Side-chain changes in a minibinder against fluorescence recovery protein

The target was fluorescence recovery protein from Synechococcales.

Target sequence: MEAGQKGWSSEERHIAKQAVDLAYEREVASLITDLHSRVSSVHCSGDVWSLHDYLSAKRHEMDGKFDLRDSSLVFVFATLVKDGLLSVHELDGLDQEKLVKISALARM

Starting minibinder: SEREKRRAKLQSALRDSHDYYAMFFNEYQYHKRQEQYYKRLAKEAAGVSPAAERAYQNSAKEAMFAKNVPLKTVRLTERYIAIAQAELDEVNS

In silico complex, binder last:
Amino acid sequence: MEAGQKGWSSEERHIAKQAVDLAYEREVASLITDLHSRVSSVHCSGDVWSLHDYLSAKRHEMDGKFDLRDSSLVFVFATLVKDGLLSVHELDGLDQEKLVKISALARM
Amino acid sequence: SEREKRRAKLQSALRDSHDYYAMFFNEYQYHKRQEQYYKRLAKEAAGVSPAAERAYQNSAKEAMFAKNVPLKTVRLTERYIAIAQAELDEVNS
């Protein structure tokens, strides 16, 4: 049984999965664009190691953002909306209480 | 009553948020301790072994990257808890 954020129906989990996948695709697209730009600016070994550090930090960030555990989802969606990777409208179908929480957290 | 229903919802939300906070705070602390450990090792290697110093500096950096992820969640959850607690205090007044 899930802890904390009980009450995710199967329809809500379907909506959540689609929204997470959409946000993931958007972030990957943005990352690829950034990577092309950064590679164009690599001219010495220091630049190579800086690029490695950038990708390592991004990998850690993405592993944390796209967590589908029921207990995490409200906070995950708040972060995705805050970061511009989703709009609240793309979560239509979640119950109103969840949408209000996500919106409030995203404005913080 | 509506007041009782709102109180129960806020109490449940606070309990869930405190559990969520504790989980990510523990993860943050683990990685913070790893970062501090490798920074100390890097300082001990400084001027003695440049290769060891670089390796420890890299390990500290990886721990820093890993630490910063749960830290973001901790900070967001702290803000939510503060708001929810203030609302609960208002309901109880």
């Amino acid at each position: 049984m899930e802890a904390g954020q009980k009450g995710w129906s199967s329809e809500e989990r379907h909506i959540a999965k689609q929204a997470v996948d959409l946000a993931y695709e958007r972030e990957v697209a943005s990352l690829i664009t950034d990577l092309h730009s950064r590679v164009s600016s690599v001219h010495c070994s220091g630049d190579v190691w800086s690029l490695h550090d950038y990708l390592s930090a991004k990998r850690h960030e993405m592993d944390g953002k796209f967590d589908l555990r029921d207990s995490s989802l409200v906070f995950v969606f708040a972060t995705l909306v805050k970061d511009g990777l989703l709009s609240v409208h793309e979560l239509d179908g979640l119950d109103q209480e969840k949408l209000v929480k996500i919106s409030a957290l995203a404005r913080m | 009553s509506e007041r009782e229903k709102r109180r129960a919802k806020l109490q449940s939300a606070l309990r869930d948020s405190h559990d969520y906070y504790a989980m990510f705070f523990n993860e943050y602390q683990y990685h913070k301790r790893q970062e501090q450990y490798y920074k100390r090792l890097a300082k001990e290697a400084a001027g003695v072994s440049p290769a060891a110093e670089r390796a420890y500096q890299n390990s500290a950096k990886e721990a820093m990257f890993a630490k910063n992820v749960p830290l973001k969640t901790v900070r967001l959850t702290e803000r939510y808890i503060a708001i929810a607690q203030a609302e609960l205090d208002e309901v109880n007044s």

Every structure and binding outcome described here was computed, and none was measured.

The first candidate carried F65M, in the binder's second helix. In this variant, the predicted interaction with the target was greatly weakened relative to the starting design, which served as the reference. F65 had rested against target residues D53, S56, A57 and H60. With methionine, the binder could not be placed reliably, suggesting that a flexible chain was a poor substitute for the broad, rigid ring.

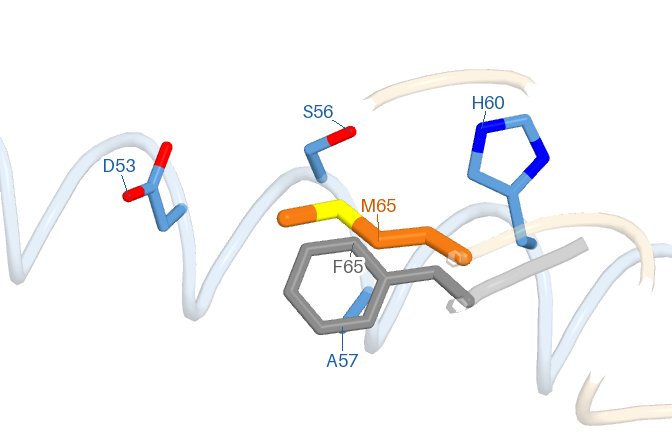
F65M beside target residues D53, S56, A57 and H60, with the old side chain in gray, the new one in orange and target residues in blue. The close-ups each come from a single predicted structure, whose polar contacts are dashed; the description keeps to bonds found in a majority of the models.

Judged against the reference, K72Y conferred diminished predicted binding. Binder K72, on the second helix, had formed a salt bridge with the target's D83. Tyrosine lay against target T79 instead, and binder R79 lost its hydrogen bond to the backbone of target M108. The new packing apparently did not repay the lost polar contacts.

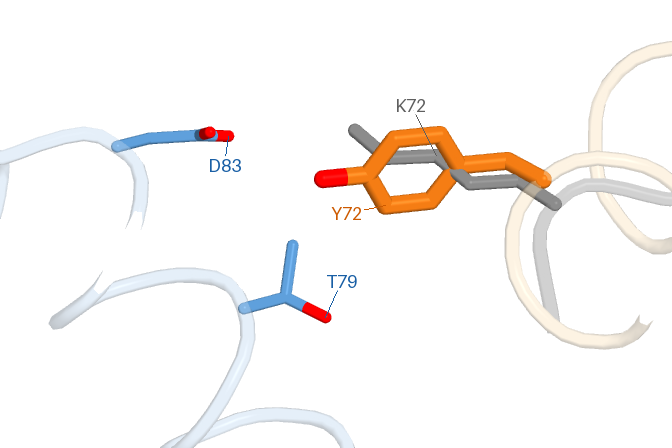
K72Y with target residues T79 and D83.

Basically, F65V pushed predicted binding sharply downward. Valine is hydrophobic, but probably too short to cover the target surface from D53 to H60 as phenylalanine had, and no dependable bound arrangement emerged. Together with the methionine result, this suggested that position 65 needed size and shape as well as a nonpolar side chain.

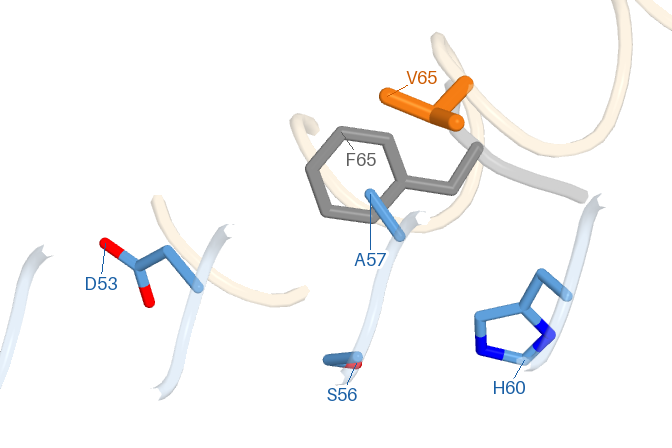
F65V with target residues D53, S56, A57 and H60.

In the E62F variant, the modelled interaction was greatly weakened. Binder E62, about a helical turn from F65, had made hydrogen bonds to the target's S56 and H60. Phenylalanine cannot replace those bonds and adds bulk, either of which may have mattered, although the complex was too uncertain to show where the ring went.

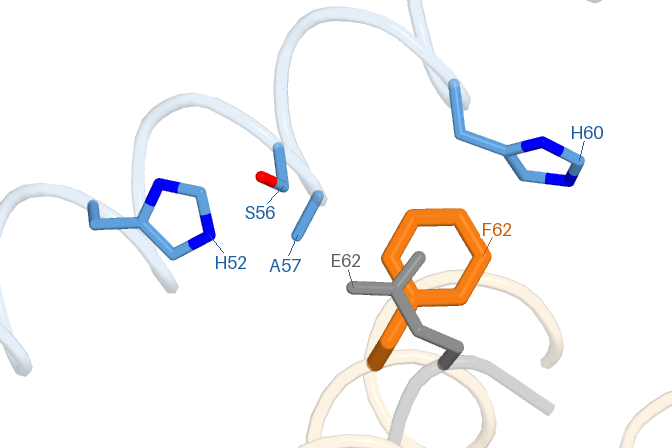
E62F with target residues H52, S56, A57 and H60.

Compared with the reference, L76H conferred essentially no change in predicted binding. On the second helix, leucine had touched the target's L105 and M108. Histidine met target K82 and M108 and hydrogen-bonded to the backbone of L105, while binder Y20 and R79 lost their packing against target S71 and M108, respectively. Gains and losses seemed to balance, and leucine was kept.

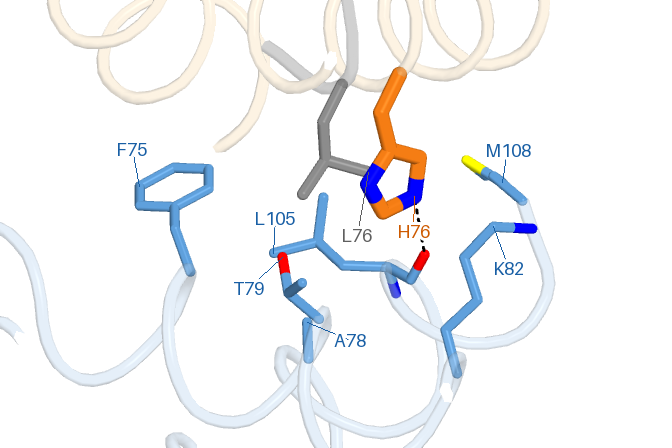
L76H with target residues F75, A78, T79, K82, L105 and M108.

Y80D, a turn further along, pushed computed binding downward. Tyrosine had leaned on target L105, whereas aspartate touched M108. Binder D16 gained a salt bridge to target K101, but binder R79 lost its hold on target M108, and Y20 its contact with target S71. A small, charged side chain probably suited this hydrophobic patch poorly.

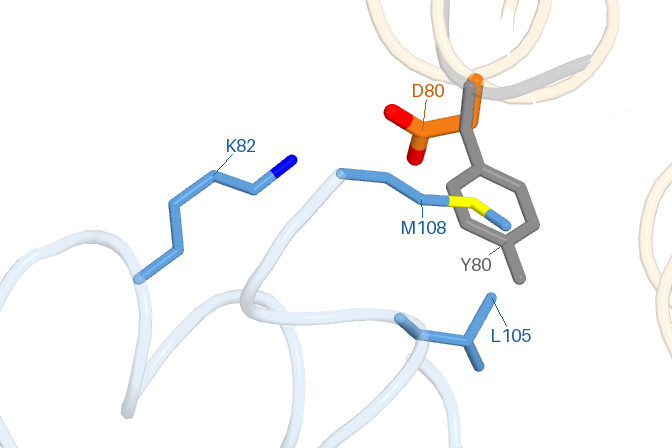
Y80D with target residues K82, L105 and M108, the old binder laid onto the new pose.

In the K9F variant, the predicted interaction was greatly strengthened. Lysine, on the binder's first helix, had only grazed target E97, whereas phenylalanine settled against target K101 and A104. Nearby, binder S12 gained a hydrogen bond to K101, and binder D16 formed a salt bridge with K101 and touched target F75, although Y20 left target S71. Lysine has a long hydrocarbon stem, so K101 plausibly offered the ring a nonpolar surface while its charged tip served polar partners. This candidate became the reference.

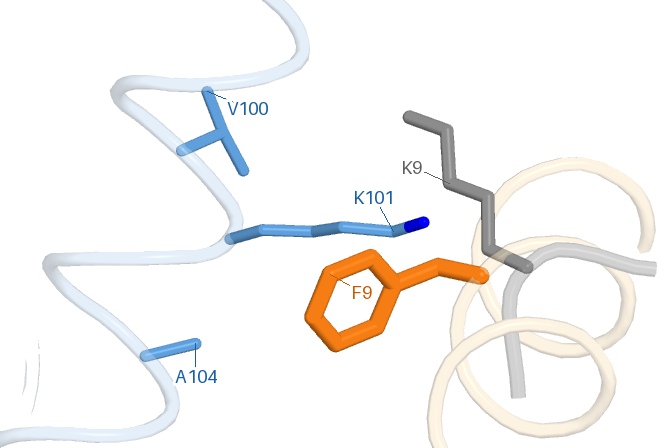
K9F with target residues V100, K101 and A104, the old binder laid onto the new pose.

Judged against the new reference, R79K conferred no appreciable change in predicted binding. Like arginine, lysine hydrogen-bonded to the backbone of target M108 and sat near the positive charge of target K82. It gave up packing against M108 at little apparent cost, and the change was not carried forward.

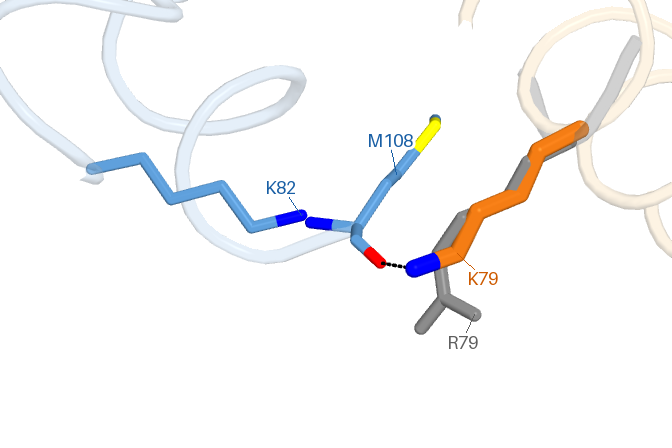
R79K with target residues K82 and M108.

Basically, E62Y pushed modelled binding downward. The glutamate's hydrogen bonds to target S56 and H60 gave way to glancing contact with those residues and H52. Tyrosine has a hydroxyl group, but at the end of a rigid ring it was presumably badly placed to stand in for the carboxylate.

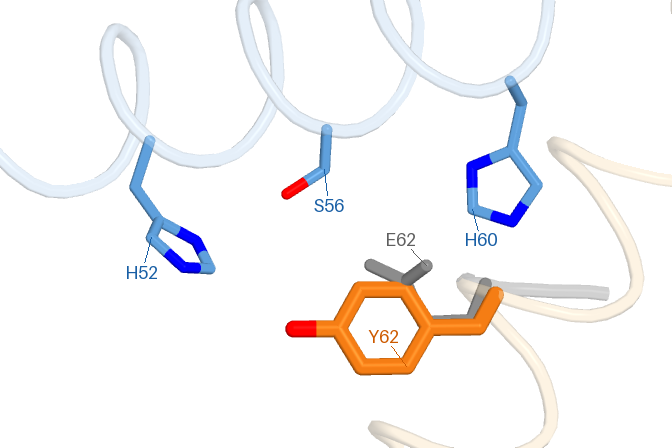
E62Y with target residues H52, S56 and H60.

In the Y80K variant, the predicted interaction was preserved. In the reference, tyrosine lay against target F75, L105 and M108. Lysine kept the M108 contact and hydrogen-bonded to the L105 backbone, though it approached the like charge of target K82. Binder A84 gained contact with M108, while binder R79 moved clear of K82 and lost its backbone hydrogen bond. With no net benefit, tyrosine stayed.

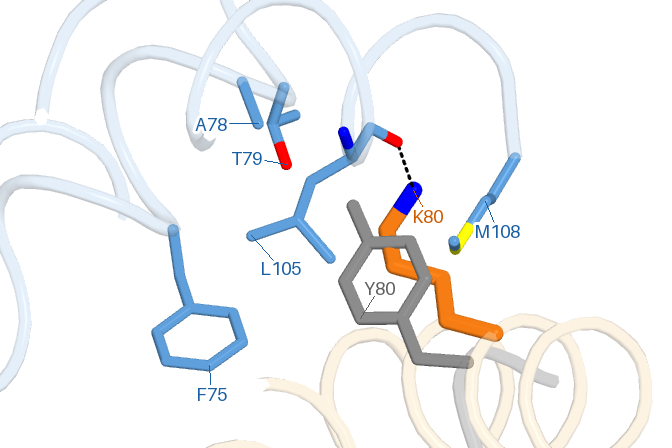
Y80K with target residues F75, A78, T79, L105 and M108.

Set against the reference, E62A conferred diminished predicted binding. Alanine scarcely reached target H60 and could not make glutamate's hydrogen bonds to S56 and H60. Since a small replacement also lost ground, crowding alone was unlikely to explain the results at position 62. The polar contacts themselves appeared to matter.

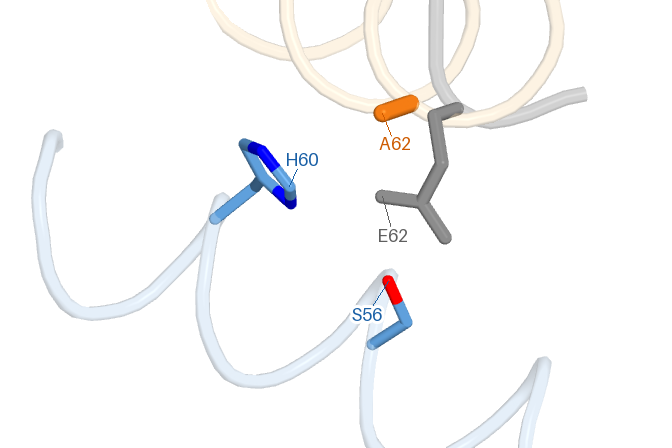
E62A with target residues S56 and H60.

Overall, T77I pushed computed binding downward. Threonine, on the second helix, had had no consistent target partner. Isoleucine reached target F75, and the binder shifted, bringing its M23 against target S71 and its F24 against target S72 and F75. Meanwhile, binder F9 lost target K101 and A104, and binder S12 lost its hydrogen bond. The new contacts seemed to have displaced more valuable ones.

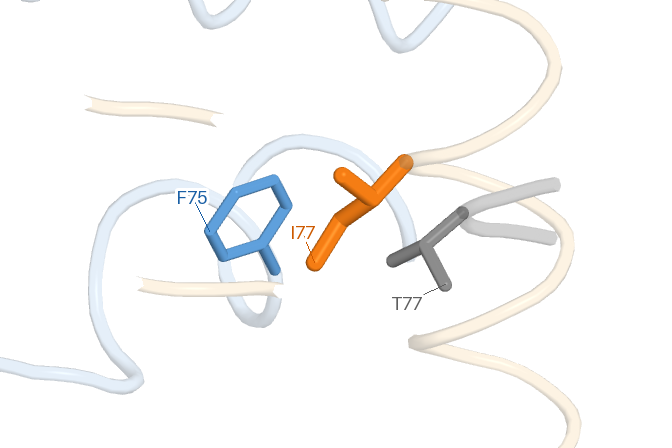
T77I with target residue F75.

In the F9D variant, the predicted interaction was weakened. An aspartate might have paired with the target's K101, but it made no lasting contact, and the ring's packing against K101 and A104 was gone. This suggested that phenylalanine had contributed more than simply the removal of the original lysine's positive charge.

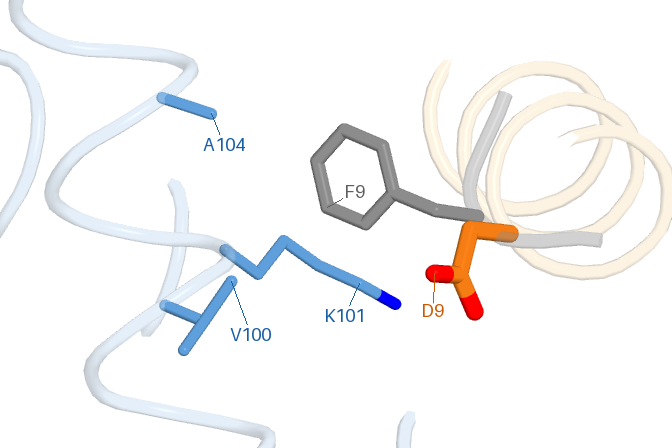
F9D with target residues V100, K101 and A104.

Judged against the reference, S12D conferred no real change in modelled binding. On the first helix, serine's hydrogen bond to target K101 became a salt bridge, but the aspartate also sat close to the negatively charged target E97. Attraction and repulsion may have cancelled, and serine was retained.

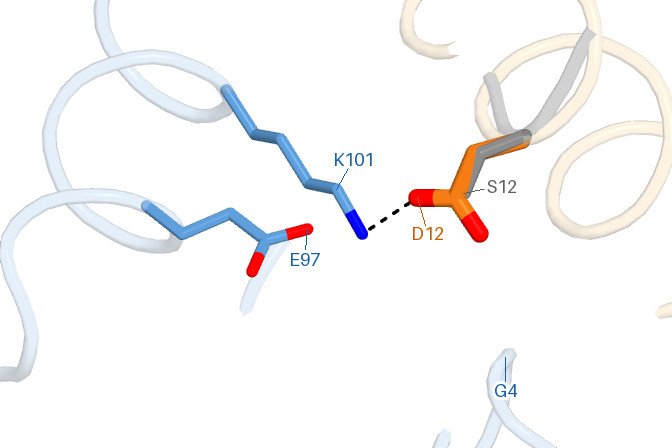
S12D with target residues G4, E97 and K101.

Basically, Y80H moved predicted binding neither up nor down. The smaller ring still lay against target L105 and M108 but no longer reached F75. Contact with F75 from this position therefore looked dispensable, and the reference stayed as it was.

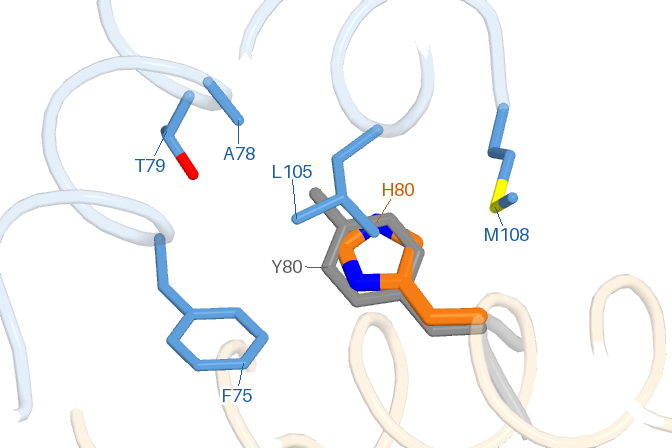
Y80H with target residues F75, A78, T79, L105 and M108.

In the A13L variant, the predicted interaction was strengthened. Alanine, a turn beyond F9 on the binder's first helix, had made no persistent contact with the target. Leucine reached target K101 and L105, probably filling space and extending the nonpolar surface beside F9. This candidate, carrying K9F/A13L, became the reference.

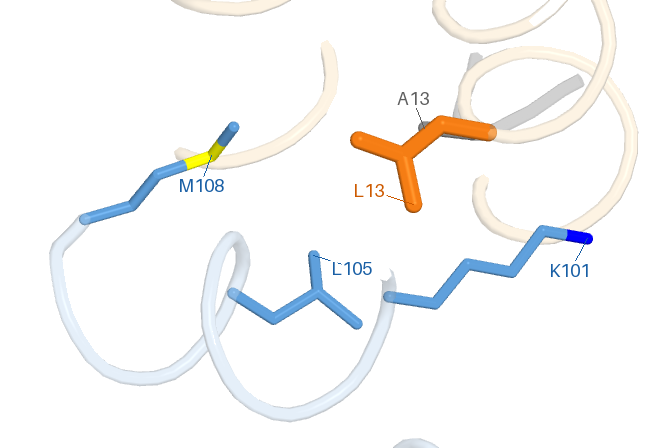
A13L with target residues K101, L105 and M108.

Tried again and judged against this reference, S12D conferred no clear change in predicted binding. Aspartate once more replaced the hydrogen bond with a salt bridge to target K101, close to the like charge of target E97. Binder A66 gained contact with target H60, while binder L13 lost contact with K101. The change was again left behind.

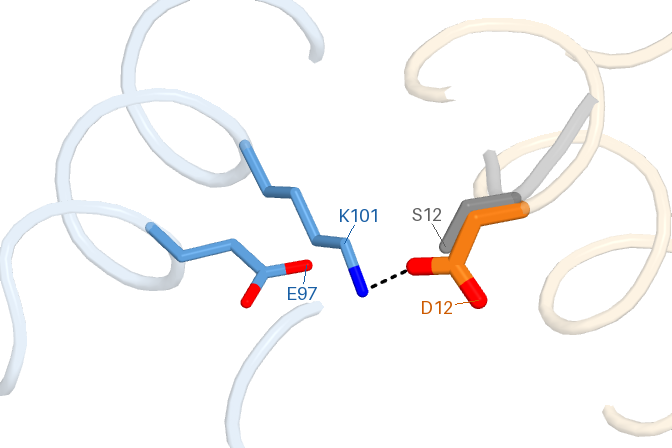
S12D with target residues E97 and K101.

In effect, S17I left computed binding where it was. Serine, on the first helix, already touched target F75. Isoleucine added target L105, and binder K72 gained a salt bridge with target E61. The contacts did not explain why these additions brought no benefit, and serine stayed.

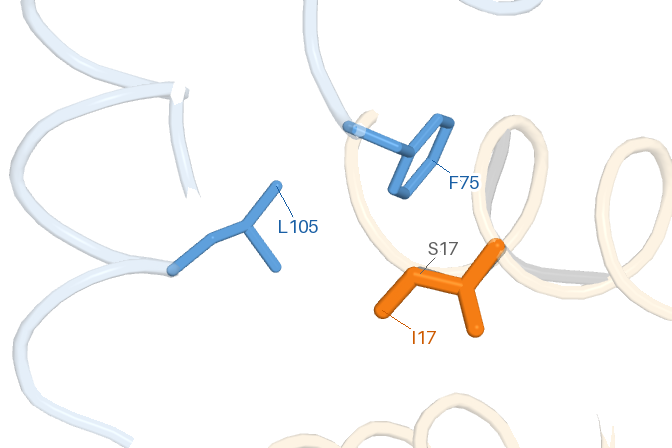
S17I with target residues F75 and L105.

In the R79W variant, the predicted interaction was preserved. Tryptophan rested against target M108 and removed the positive charge near target K82, but it gave up arginine's hydrogen bond to the M108 backbone. The exchange appeared roughly even and was not adopted.

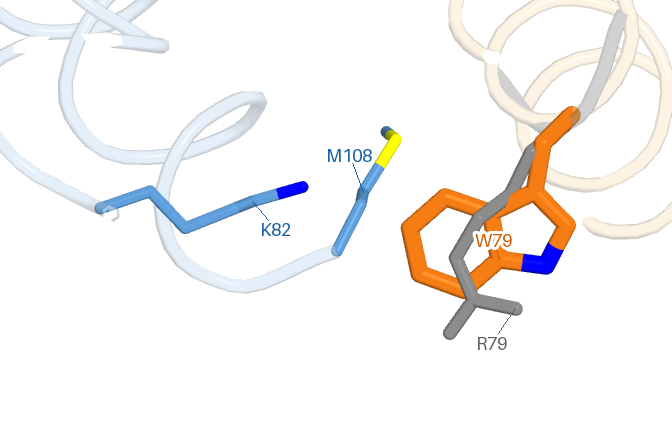
R79W with target residues K82 and M108.

The best design overall was K9F/A13L, which was predicted to bind far better than the starting design and had a confidently modelled interface.

Final minibinder: SEREKRRAFLQSLLRDSHDYYAMFFNEYQYHKRQEQYYKRLAKEAAGVSPAAERAYQNSAKEAMFAKNVPLKTVRLTERYIAIAQAELDEVNS

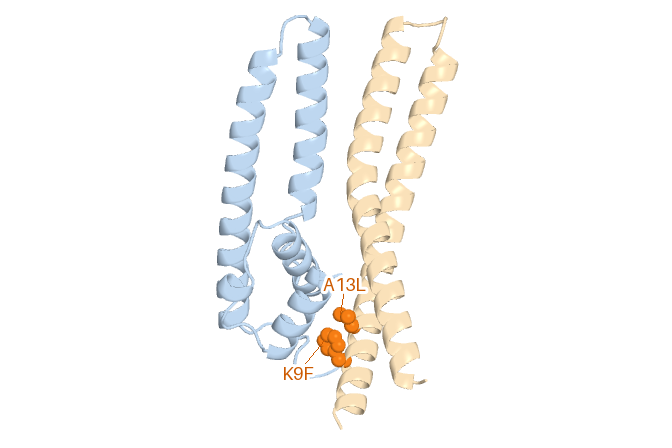
The whole final complex, with the target in pale blue, the binder in pale orange and the K9F/A13L side chains as orange spheres.

On the binder's first helix, the predictions favored substantial hydrophobic side chains at positions 9 and 13: phenylalanine against target V100, K101 and A104, and leucine against target K101 and L105. Binder S12 and D16 supplied polar partners for K101, while binder D16, S17 and Y20 gathered around target F75. D16 and Y20 were never varied, so their individual importance remained untested.

On the second helix, the predictions favored phenylalanine at 65, spanning target D53, S56, A57 and H60, and glutamate at 62, hydrogen-bonding to S56 and H60. Lysine was preferred to tyrosine at 72. The binder positions facing target L105 and M108 were more forgiving, accepting histidine at 76, lysine or tryptophan at 79, and histidine or lysine at 80 without clear gain or loss.

The predictions disfavored a charged residue at 9, methionine or valine at 65, alanine or an aromatic ring at 62, aspartate at 80, and isoleucine at 77. Extra contacts did not guarantee better predicted binding. The changes that helped added nonpolar packing around the target's K101 while leaving the binder's E62 and F65 engaged.